The starting design was an 80-residue helical minibinder, modelled with its second and third helices lying against a homolog of mesencephalic astrocyte-derived neurotrophic factor from Panpulmonata.

Target sequence: MTFCLITKKEKNERDCEVCIGTIKKFKKEISDELYDNTEKLEAVFRKFCKKFPNGGKENRFCYYVGGTEDAATGILSNVIKPLSYHLPANKICEKLKAMDAQICELRHDVKPDYTKLNKMKVGELKKILSNWGEDSACKGCAEKSDFIKKIRE

Starting binder: SMLRRMILAAIRFLREILDIVRRQGNDPIMEEFIVSFIEDLEIMLKKLENGELSEEEKEEVFEQVKEYMIAARSMARKAQ

The predicted pose of the binder on its target:
């Protein structure tokens, strides 16, 4: 579902994307009864946050909002209380952004479009390999197809 | 239009909740969100009435108003 920007003054589609996505994922994993018990909601949210890889974008979001063991204590209510009201993820993230701009600056990494590699120039393919540190892996590459094969690996 | 009537109904309901929350005076966070919802809905209504929304944007507004009503009903229950 596309995030609605109709009411926003200056927003882009990626603003708060990690915050919004993470909260939407959490909402899909819990039952409606949980929203009525904030202590359980908080405990389940902390357990949810443990599932994310350390250092990943969702793990960092969880850290910023107080959802990890090493995060500041006492700030998680800024997520839990709005969640208990069934607020949409975008409204929750608006509030969180006002508290800590880092929360909405989180972005997922952008990957190359692998379905379009055949349309790219060899120079562009080399840049992808160089960005990955794979220049030496393609030392024997002579044709465009060699570079594409290496990228797909 | 159906969308216009939905937006007006949402605004009316939220104003009723806002009155309750303000009289109780014990949940400034809920009050802030209700005010923010009403502001958003008023922007949506103005753009709809001015013909400023594409058909795709009207669909987005429709889905967002439904989400706002779910939250509004939850806030009303908790305010009681």

Binder helix 2 ran from the target's Lys81 past Lys95 and Lys91 to Thr7. Helix 3 came back from the target's Ile6 along the stretch from Pro88 to Tyr85, ending near Asp36. All structures and binding changes described here came from computer prediction, with nothing measured at the bench. Every replacement was made in the binder.

## Round 1: D27N and F62E

Asp27, in the loop before helix 2, formed a salt bridge with the target's Lys81 and a hydrogen bond to its Tyr85. Phe62, on helix 3, had no stable contact with the target. With both replaced, computed binding went up, and this became the best design so far.

Asn27 kept the hydrogen bond but gave up the salt bridge, so that charge pair was apparently dispensable. Glu62 stayed off the interface. The contacts don't explain the gain, and neither replacement can be credited alone.

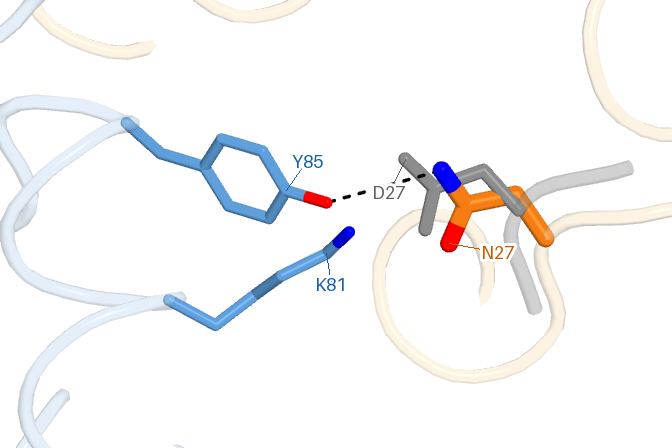
D27N beside the target's Lys81 and Tyr85, with the old side chain gray, the new one orange and target residues blue. Throughout, dashed lines are the polar contacts of just the one model drawn; a bond that most other predictions lack is treated as absent in the text.

## Round 2: I43Y and S74N

Ile43, on helix 2, rested against the target's Thr7. Ser74, on helix 3, touched the target's Tyr85 and His86 and hydrogen-bonded to the Tyr85 backbone. Computed binding stayed about level, and the pair was not kept.

Tyr43 lay against the target's Lys8 instead, while the binder's Asp40 and Met44 left Thr7 and its Lys47 lost a hydrogen bond to the Ile6 backbone. Asn74 retained the packing without the hydrogen bond. This end of the interface seemed able to rearrange at little net cost.

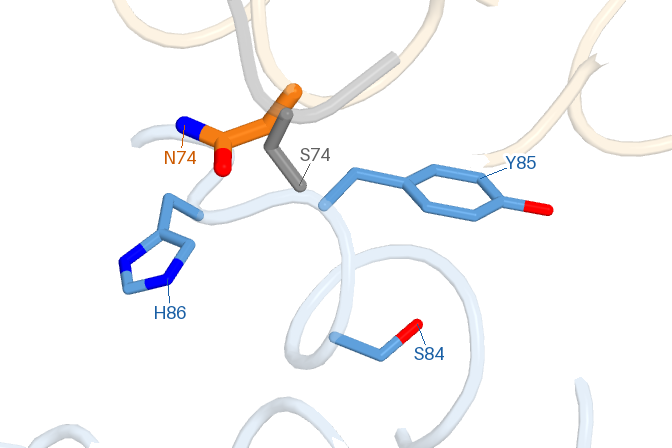
S74N with the target's Ser84, Tyr85 and His86.

## Round 3: E67R and K78R

On helix 3, Glu67 only grazed the target's Pro88, while Lys78 paired with the target's Asp36 and leaned on Tyr85. Computed binding went down, so both replacements were dropped.

Arg67 merely brushed the target's Thr2 and Pro88. Arg78 held the salt bridge and added hydrogen bonds to the Tyr35 and Ser84 backbones, but the binder's Ser74 lost touch with His86, and its Met75 with Leu87. The long arginines may have unsettled the helix's fit, a reminder that extra hydrogen bonds need not improve a design.

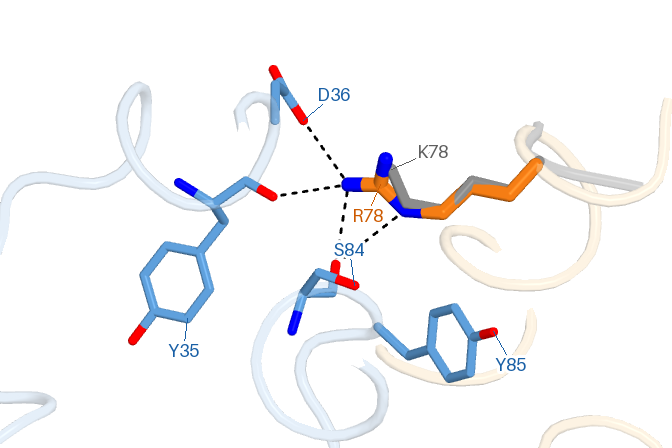
K78R among the target's Tyr35, Asp36, Ser84 and Tyr85.

## Round 4: E67L

This round changed only Glu67, with its marginal contact to the target's Pro88. Computed binding went up, and Leu67 was carried forward.

The leucine packed against Pro88. Elsewhere, the binder's Phe33 gained contact with the target's Tyr85, while Met75 came away from Leu87. A proline ring offers a nonpolar surface with no charge to pair with, so it probably suited leucine better than glutamate or arginine.

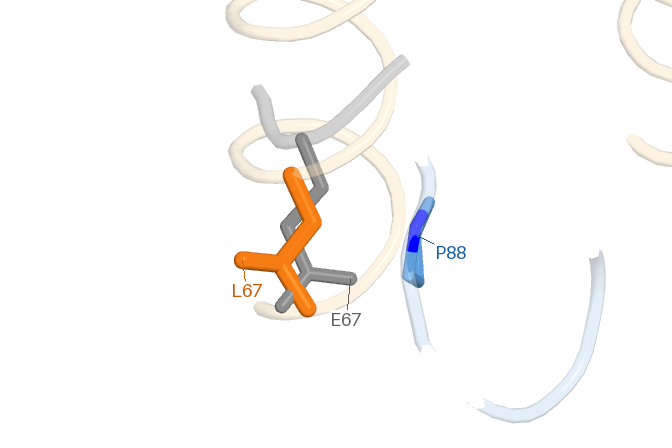
E67L next to the target's Pro88.

## Round 5: D40M and K47R

Asp40, on helix 2, touched the target's Thr7 and formed a salt bridge with Lys91, despite sitting near the like-charged Glu94. Lys47 hydrogen-bonded to the target's Ile6 backbone. Computed binding fell steeply, and the best design so far stood.

Neither new side chain found a lasting contact. The binder's Ile43 and Met44 also left Thr7, and its Ser36 lost a hydrogen bond to Glu94. Because similar losses at Thr7 and Ile6 were tolerated in round 2, the missing Lys91 salt bridge was the likelier cause, though it was not tested alone.

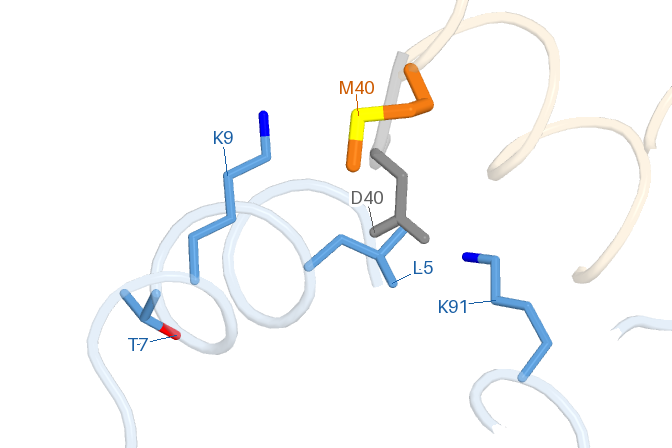
D40M with the target's Leu5, Thr7, Lys9 and Lys91.

## Round 6: S36G and A71V

Ser36, on helix 2, hydrogen-bonded to the target's Lys91 and Glu94. Ala71, on helix 3, sat against the target's Leu87. Computed binding went down by a wide margin, and the pair was discarded.

Gly36 made no contact, while Val71 still touched Leu87. Helix 2 seemed to shift: its Ile29 picked up the target's Ser77, Asn78 and Pro82, as Phe33 left Tyr85 and Phe37 left Lys91. Glycine removes the hydroxyl and tends to weaken helices, and branched valine may have crowded a tight spot. Either could have been responsible.

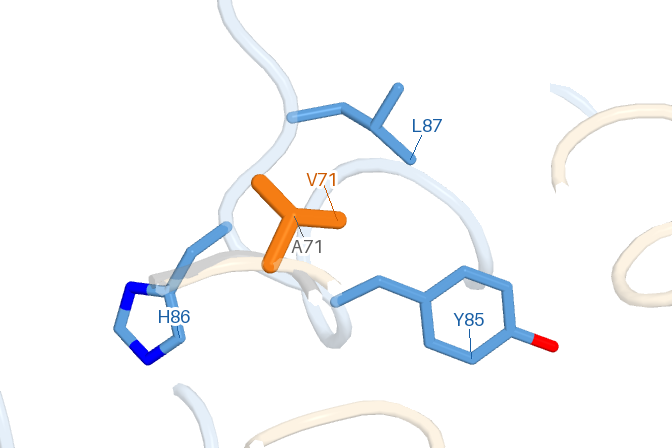
A71V near the target's Tyr85, His86 and Leu87.

## Round 7: E32V and R77A

Both original residues made salt bridges, Glu32 from helix 2 to the target's Lys95 and Arg77 from helix 3 to its Asp36. The replacements sent computed binding down and were not retained.

Val32 still touched Lys95 but could not complement its charge, and Ala77 reached nothing. The binder's Leu67 also came off Pro88, and its Phe33 off Tyr85. The lost charge pairs may have helped seat the two helices.

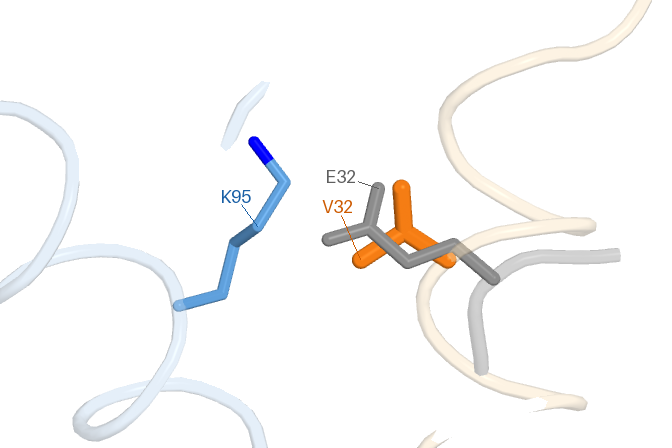
E32V beside the target's Lys95.

## Round 8: F33P and S74R

Phe33, on helix 2, nestled among the target's Pro82, Tyr85, Leu87 and Lys95. Ser74 touched the target's Tyr85 and His86 and now hydrogen-bonded to the Ser84 backbone. Computed binding dropped sharply, and the design was set aside.

The binder could no longer be placed reliably, so there were no new contacts to interpret. Proline probably disrupted the helix as well as removing a central ring, and arginine may have been too large for the serine's place.

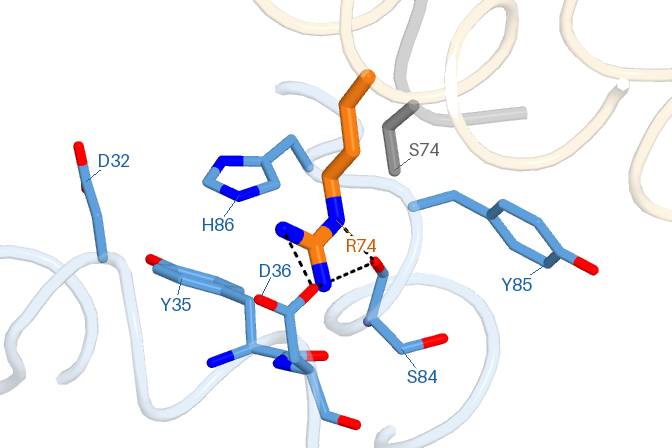
S74R with the target's Asp32, Tyr35, Asp36, Ser84, Tyr85 and His86.

## Round 9: F33Y and F37I

Phe33 again started among the target's Pro82, Tyr85, Leu87 and Lys95. Phe37, one turn along, lay against the target's Leu87 and Lys91. This time computed binding went up, giving a new best design so far.

Tyr33 kept Pro82, Leu87 and Lys95, left Tyr85, and gained Lys91 and Ile92. Ile37 only skimmed Leu87. The smaller neighbor may have let the ring settle further into this patch, where lysine side chains supply nonpolar stems with charged tips. The two contributions could not be separated.

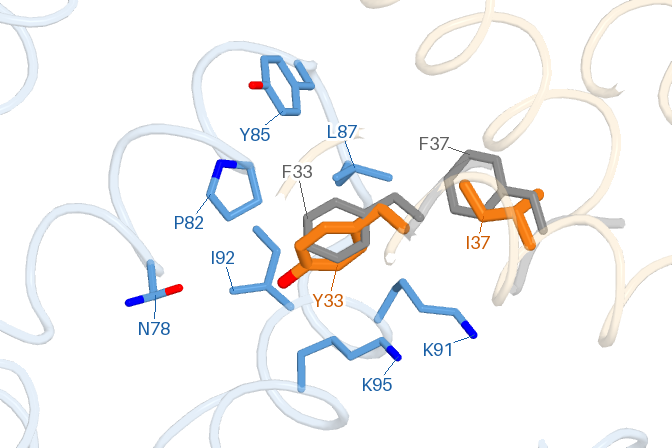
F33Y and F37I with the target's Asn78, Pro82, Tyr85, Leu87, Lys91, Ile92 and Lys95.

## Round 10: R12S and Y68F

Arg12, on helix 1, had no regular contact with the target, whereas Tyr68, on helix 3, packed against the target's Pro88 and Lys91. Computed binding was essentially unchanged, and neither replacement was adopted.

Ser12 remained off the interface, and Phe68 met the same partners as the tyrosine, suggesting that the ring did the work.

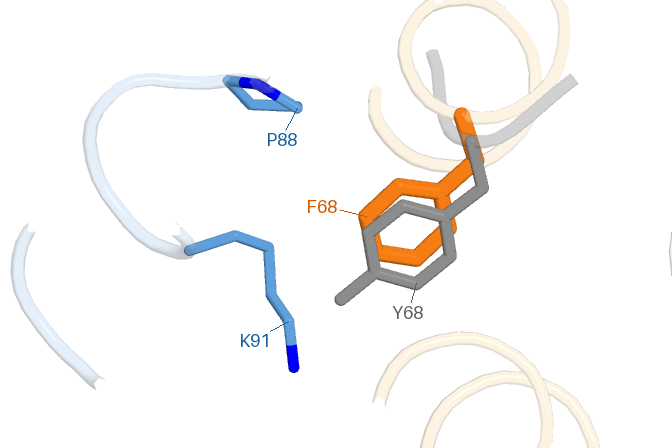
Y68F against the target's Pro88 and Lys91.

## Round 11: A71N and K78F

Ala71 sat on the target's Leu87, and Lys78 combined its salt bridge to the target's Asp36 with packing on Ser84 and Tyr85. Computed binding went down heavily, so the best design so far was retained.

Asn71 touched Pro88 instead of Leu87. Phe78 kept the packing and added His86 but forfeited the salt bridge. The binder's Tyr68 left Lys91, its Ile70 left His86, and its Ser74 lost the bond to the Ser84 backbone. A larger polar group at a snug nonpolar site, the missing charge, or both may have displaced helix 3.

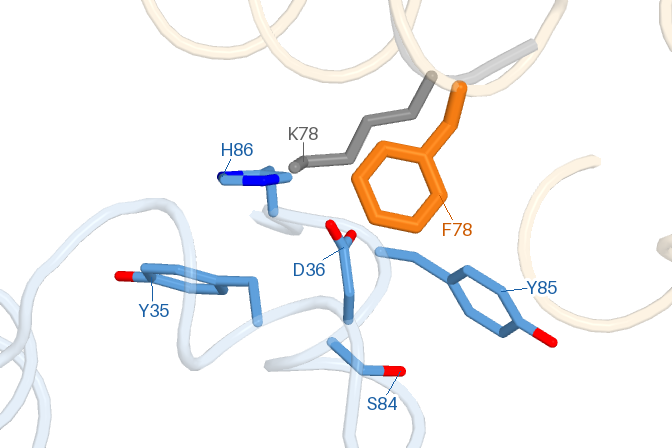
K78F with the target's Tyr35, Asp36, Ser84, Tyr85 and His86, the old binder laid onto the new pose.

## Round 12: Y68F

Tyr68, resting on the target's Pro88 and Lys91, was now replaced on its own. Computed binding held steady, and the tyrosine stayed.

Phe68 preserved both contacts, and the binder's Gln64 gained a hydrogen bond to the target's Asn90 with no evident benefit. The tyrosine hydroxyl therefore appeared unnecessary.

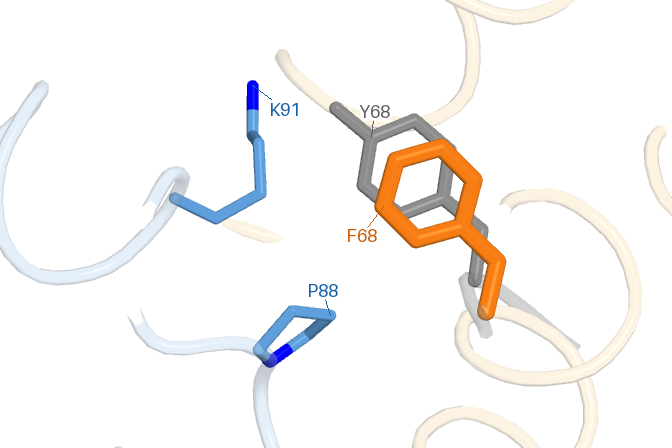
Y68F beside the target's Pro88 and Lys91.

## Round 13: I29L

Ile29, near the start of helix 2, lay against the target's Lys81. The replacement left computed binding about where it was and was not kept.

Leu29 made the same contact, and the hydrogen bond from the binder's Gln64 to Asn90 reappeared. Either isomer could presumably cover the lysine's stem.

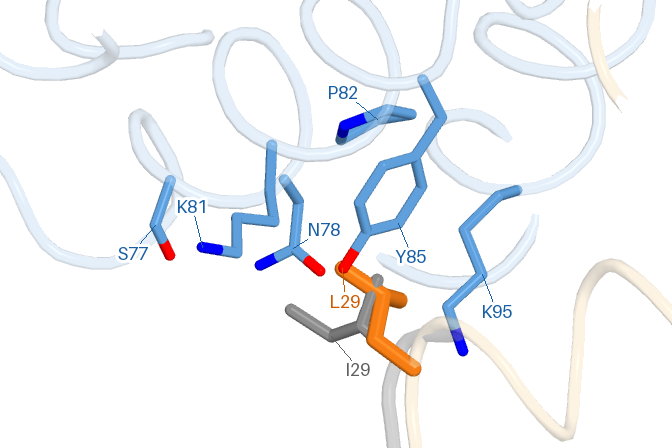
I29L with the target's Ser77, Asn78, Lys81, Pro82, Tyr85 and Lys95.

## Round 14: Q24K and I29L

Gln24, on helix 1, lacked a consistent target contact, and Ile29 touched the target's Lys81. Computed binding showed no real change, so both original residues remained.

Lys24 found no partner, and Leu29 again met Lys81. The binder's Gln64 bonded to Asn90 while its Lys78 slipped off Ser84, apparently minor adjustments.

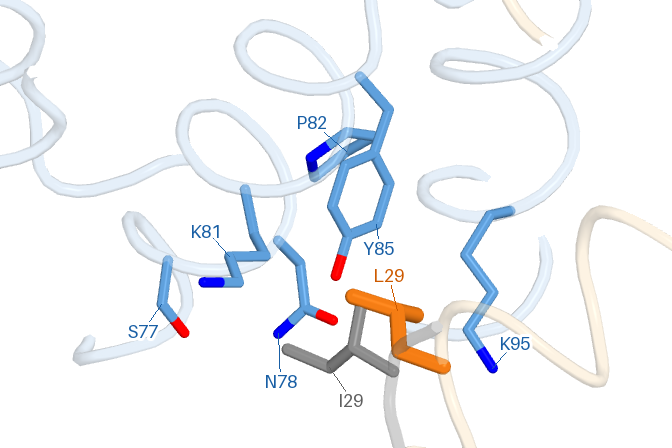
I29L amid the target's Ser77, Asn78, Lys81, Pro82, Tyr85 and Lys95.

## Round 15: N26D and E49D

Neither Asn26, in the loop before helix 2, nor Glu49, on that helix, engaged the target. Computed binding was much the same, and the pair was left out.

Both aspartates also stayed off the interface, which probably explained the indifference.

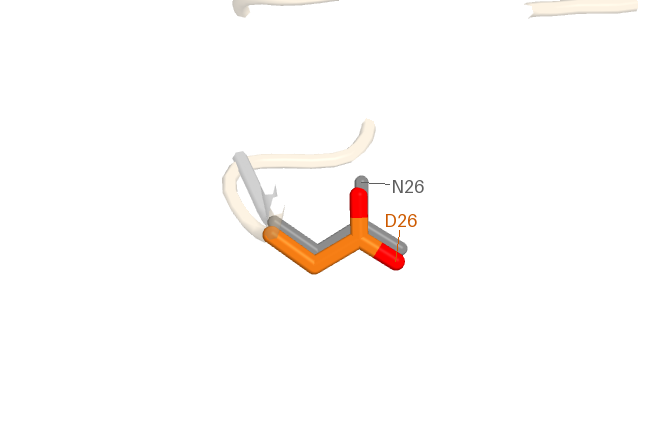
N26D, with no target residue close enough to be drawn.

## Round 16: E56K

Glu56, early in helix 3, made no persistent contact with the target. Reversing its charge left computed binding flat, and the glutamate was kept.

Lys56 had no partner either, so the charge there seemed to matter little.

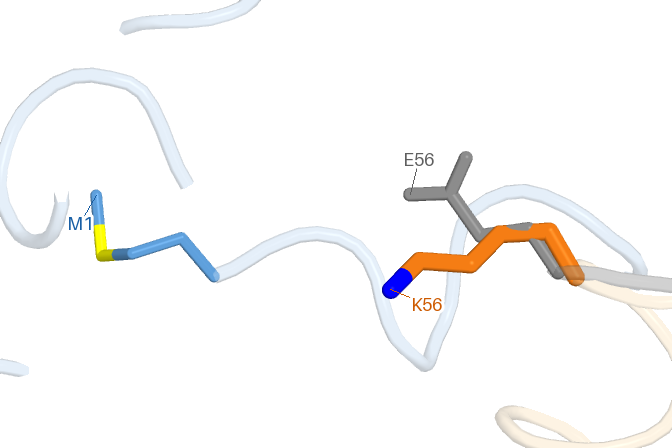
E56K with the target's Met1.

## Round 17: I34L and Y68F

Ile34, on helix 2, had no stable target contact, while Tyr68 leaned on the target's Pro88 and Lys91. Computed binding neither rose nor fell appreciably, and the best design so far was unchanged.

Leu34 stayed clear of the target, and Phe68 once more reproduced the tyrosine's packing, as expected for such conservative replacements.

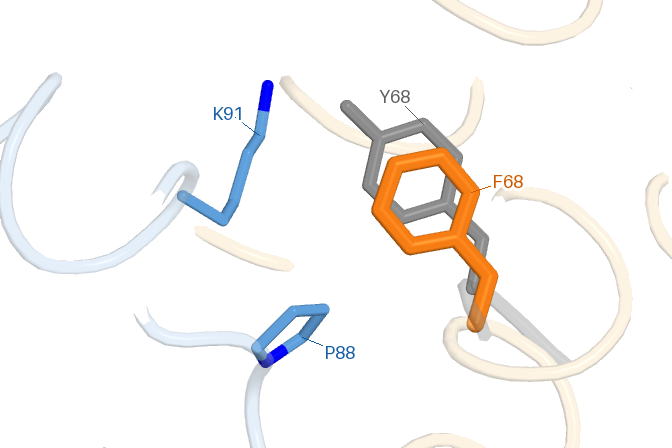
Y68F with the target's Pro88 and Lys91.

## Round 18: S36W and I70S

Ser36 hydrogen-bonded to the target's Lys91 and Glu94, and Ile70, on helix 3, rested on the target's His86. Computed binding went down a long way, and neither replacement survived.

Trp36 packed against Lys91, Glu94 and Lys95 without those hydrogen bonds. Ser70 lost His86, and the binder's Tyr68 left Lys91. Glycine and tryptophan at position 36 had both accompanied large drops, which pointed to the serine's hydroxyl, although each came with a second replacement.

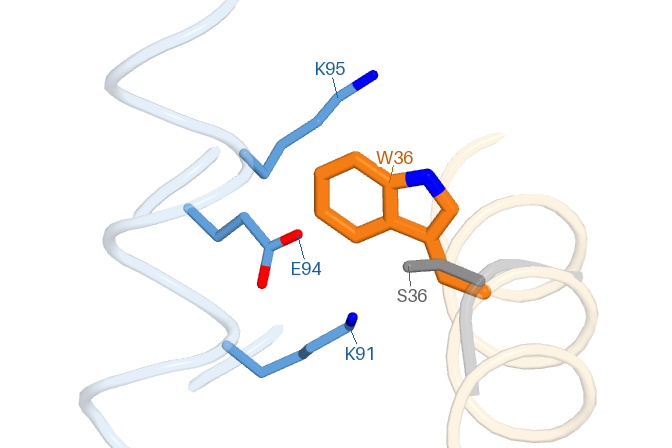
S36W among the target's Lys91, Glu94 and Lys95.

## Round 19: L53H

Leu53, in the loop between helices 2 and 3, touched the target's Ile6. Computed binding hardly moved, and the leucine was retained.

His53 did not maintain the contact, suggesting that this peripheral packing contributed little.

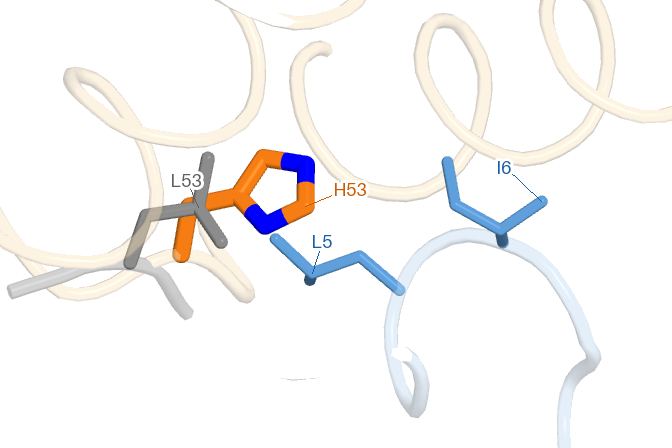
L53H near the target's Leu5 and Ile6.

## What this target wants from a binder

The overall best design came from round 9 and carried D27N, F33Y, F37I, F62E and E67L. Its computed binding was far above that of the start, with a confidently predicted interface.

Final binder: SMLRRMILAAIRFLREILDIVRRQGNNPIMEEYIVSIIEDLEIMLKKLENGELSEEEKEEVEEQVKLYMIAARSMARKAQ

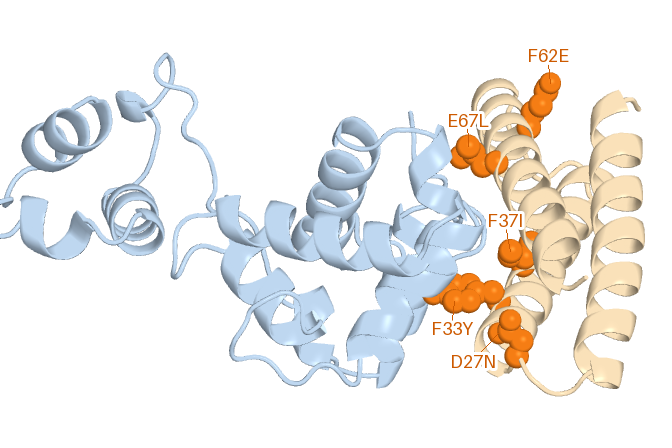
The whole final complex, with the target pale blue, the binder pale orange and side chains that differ from the start as orange spheres.

The predictions favored nonpolar cover over the target's Pro82, Leu87, Pro88 and Ile92. On the binder, that meant an aromatic ring at 33, best as tyrosine alongside isoleucine at 37, a small alanine at 71, and either tyrosine or phenylalanine at 68. Leucine at 67 was the one gain traced to a single replacement.

Around this core, the predictions favored matched polar partners: binder Ser36 for the target's Lys91 and Glu94, Asp40 for Lys91, Glu32 for Lys95, and Arg77 and Lys78 for Asp36. They also favored keeping Ile70 against the target's His86. These preferences came from paired replacements and are individually less certain.

The changes to avoid, by the same predictions, were proline or glycine in the contacting part of helix 2, larger side chains at 36 or 71, and nonpolar replacements for the charges at 32, 40, 77 and 78. Conservative swaps at 29 and 68, and replacements at the outlying positions 53 and 56, offered no computed gain.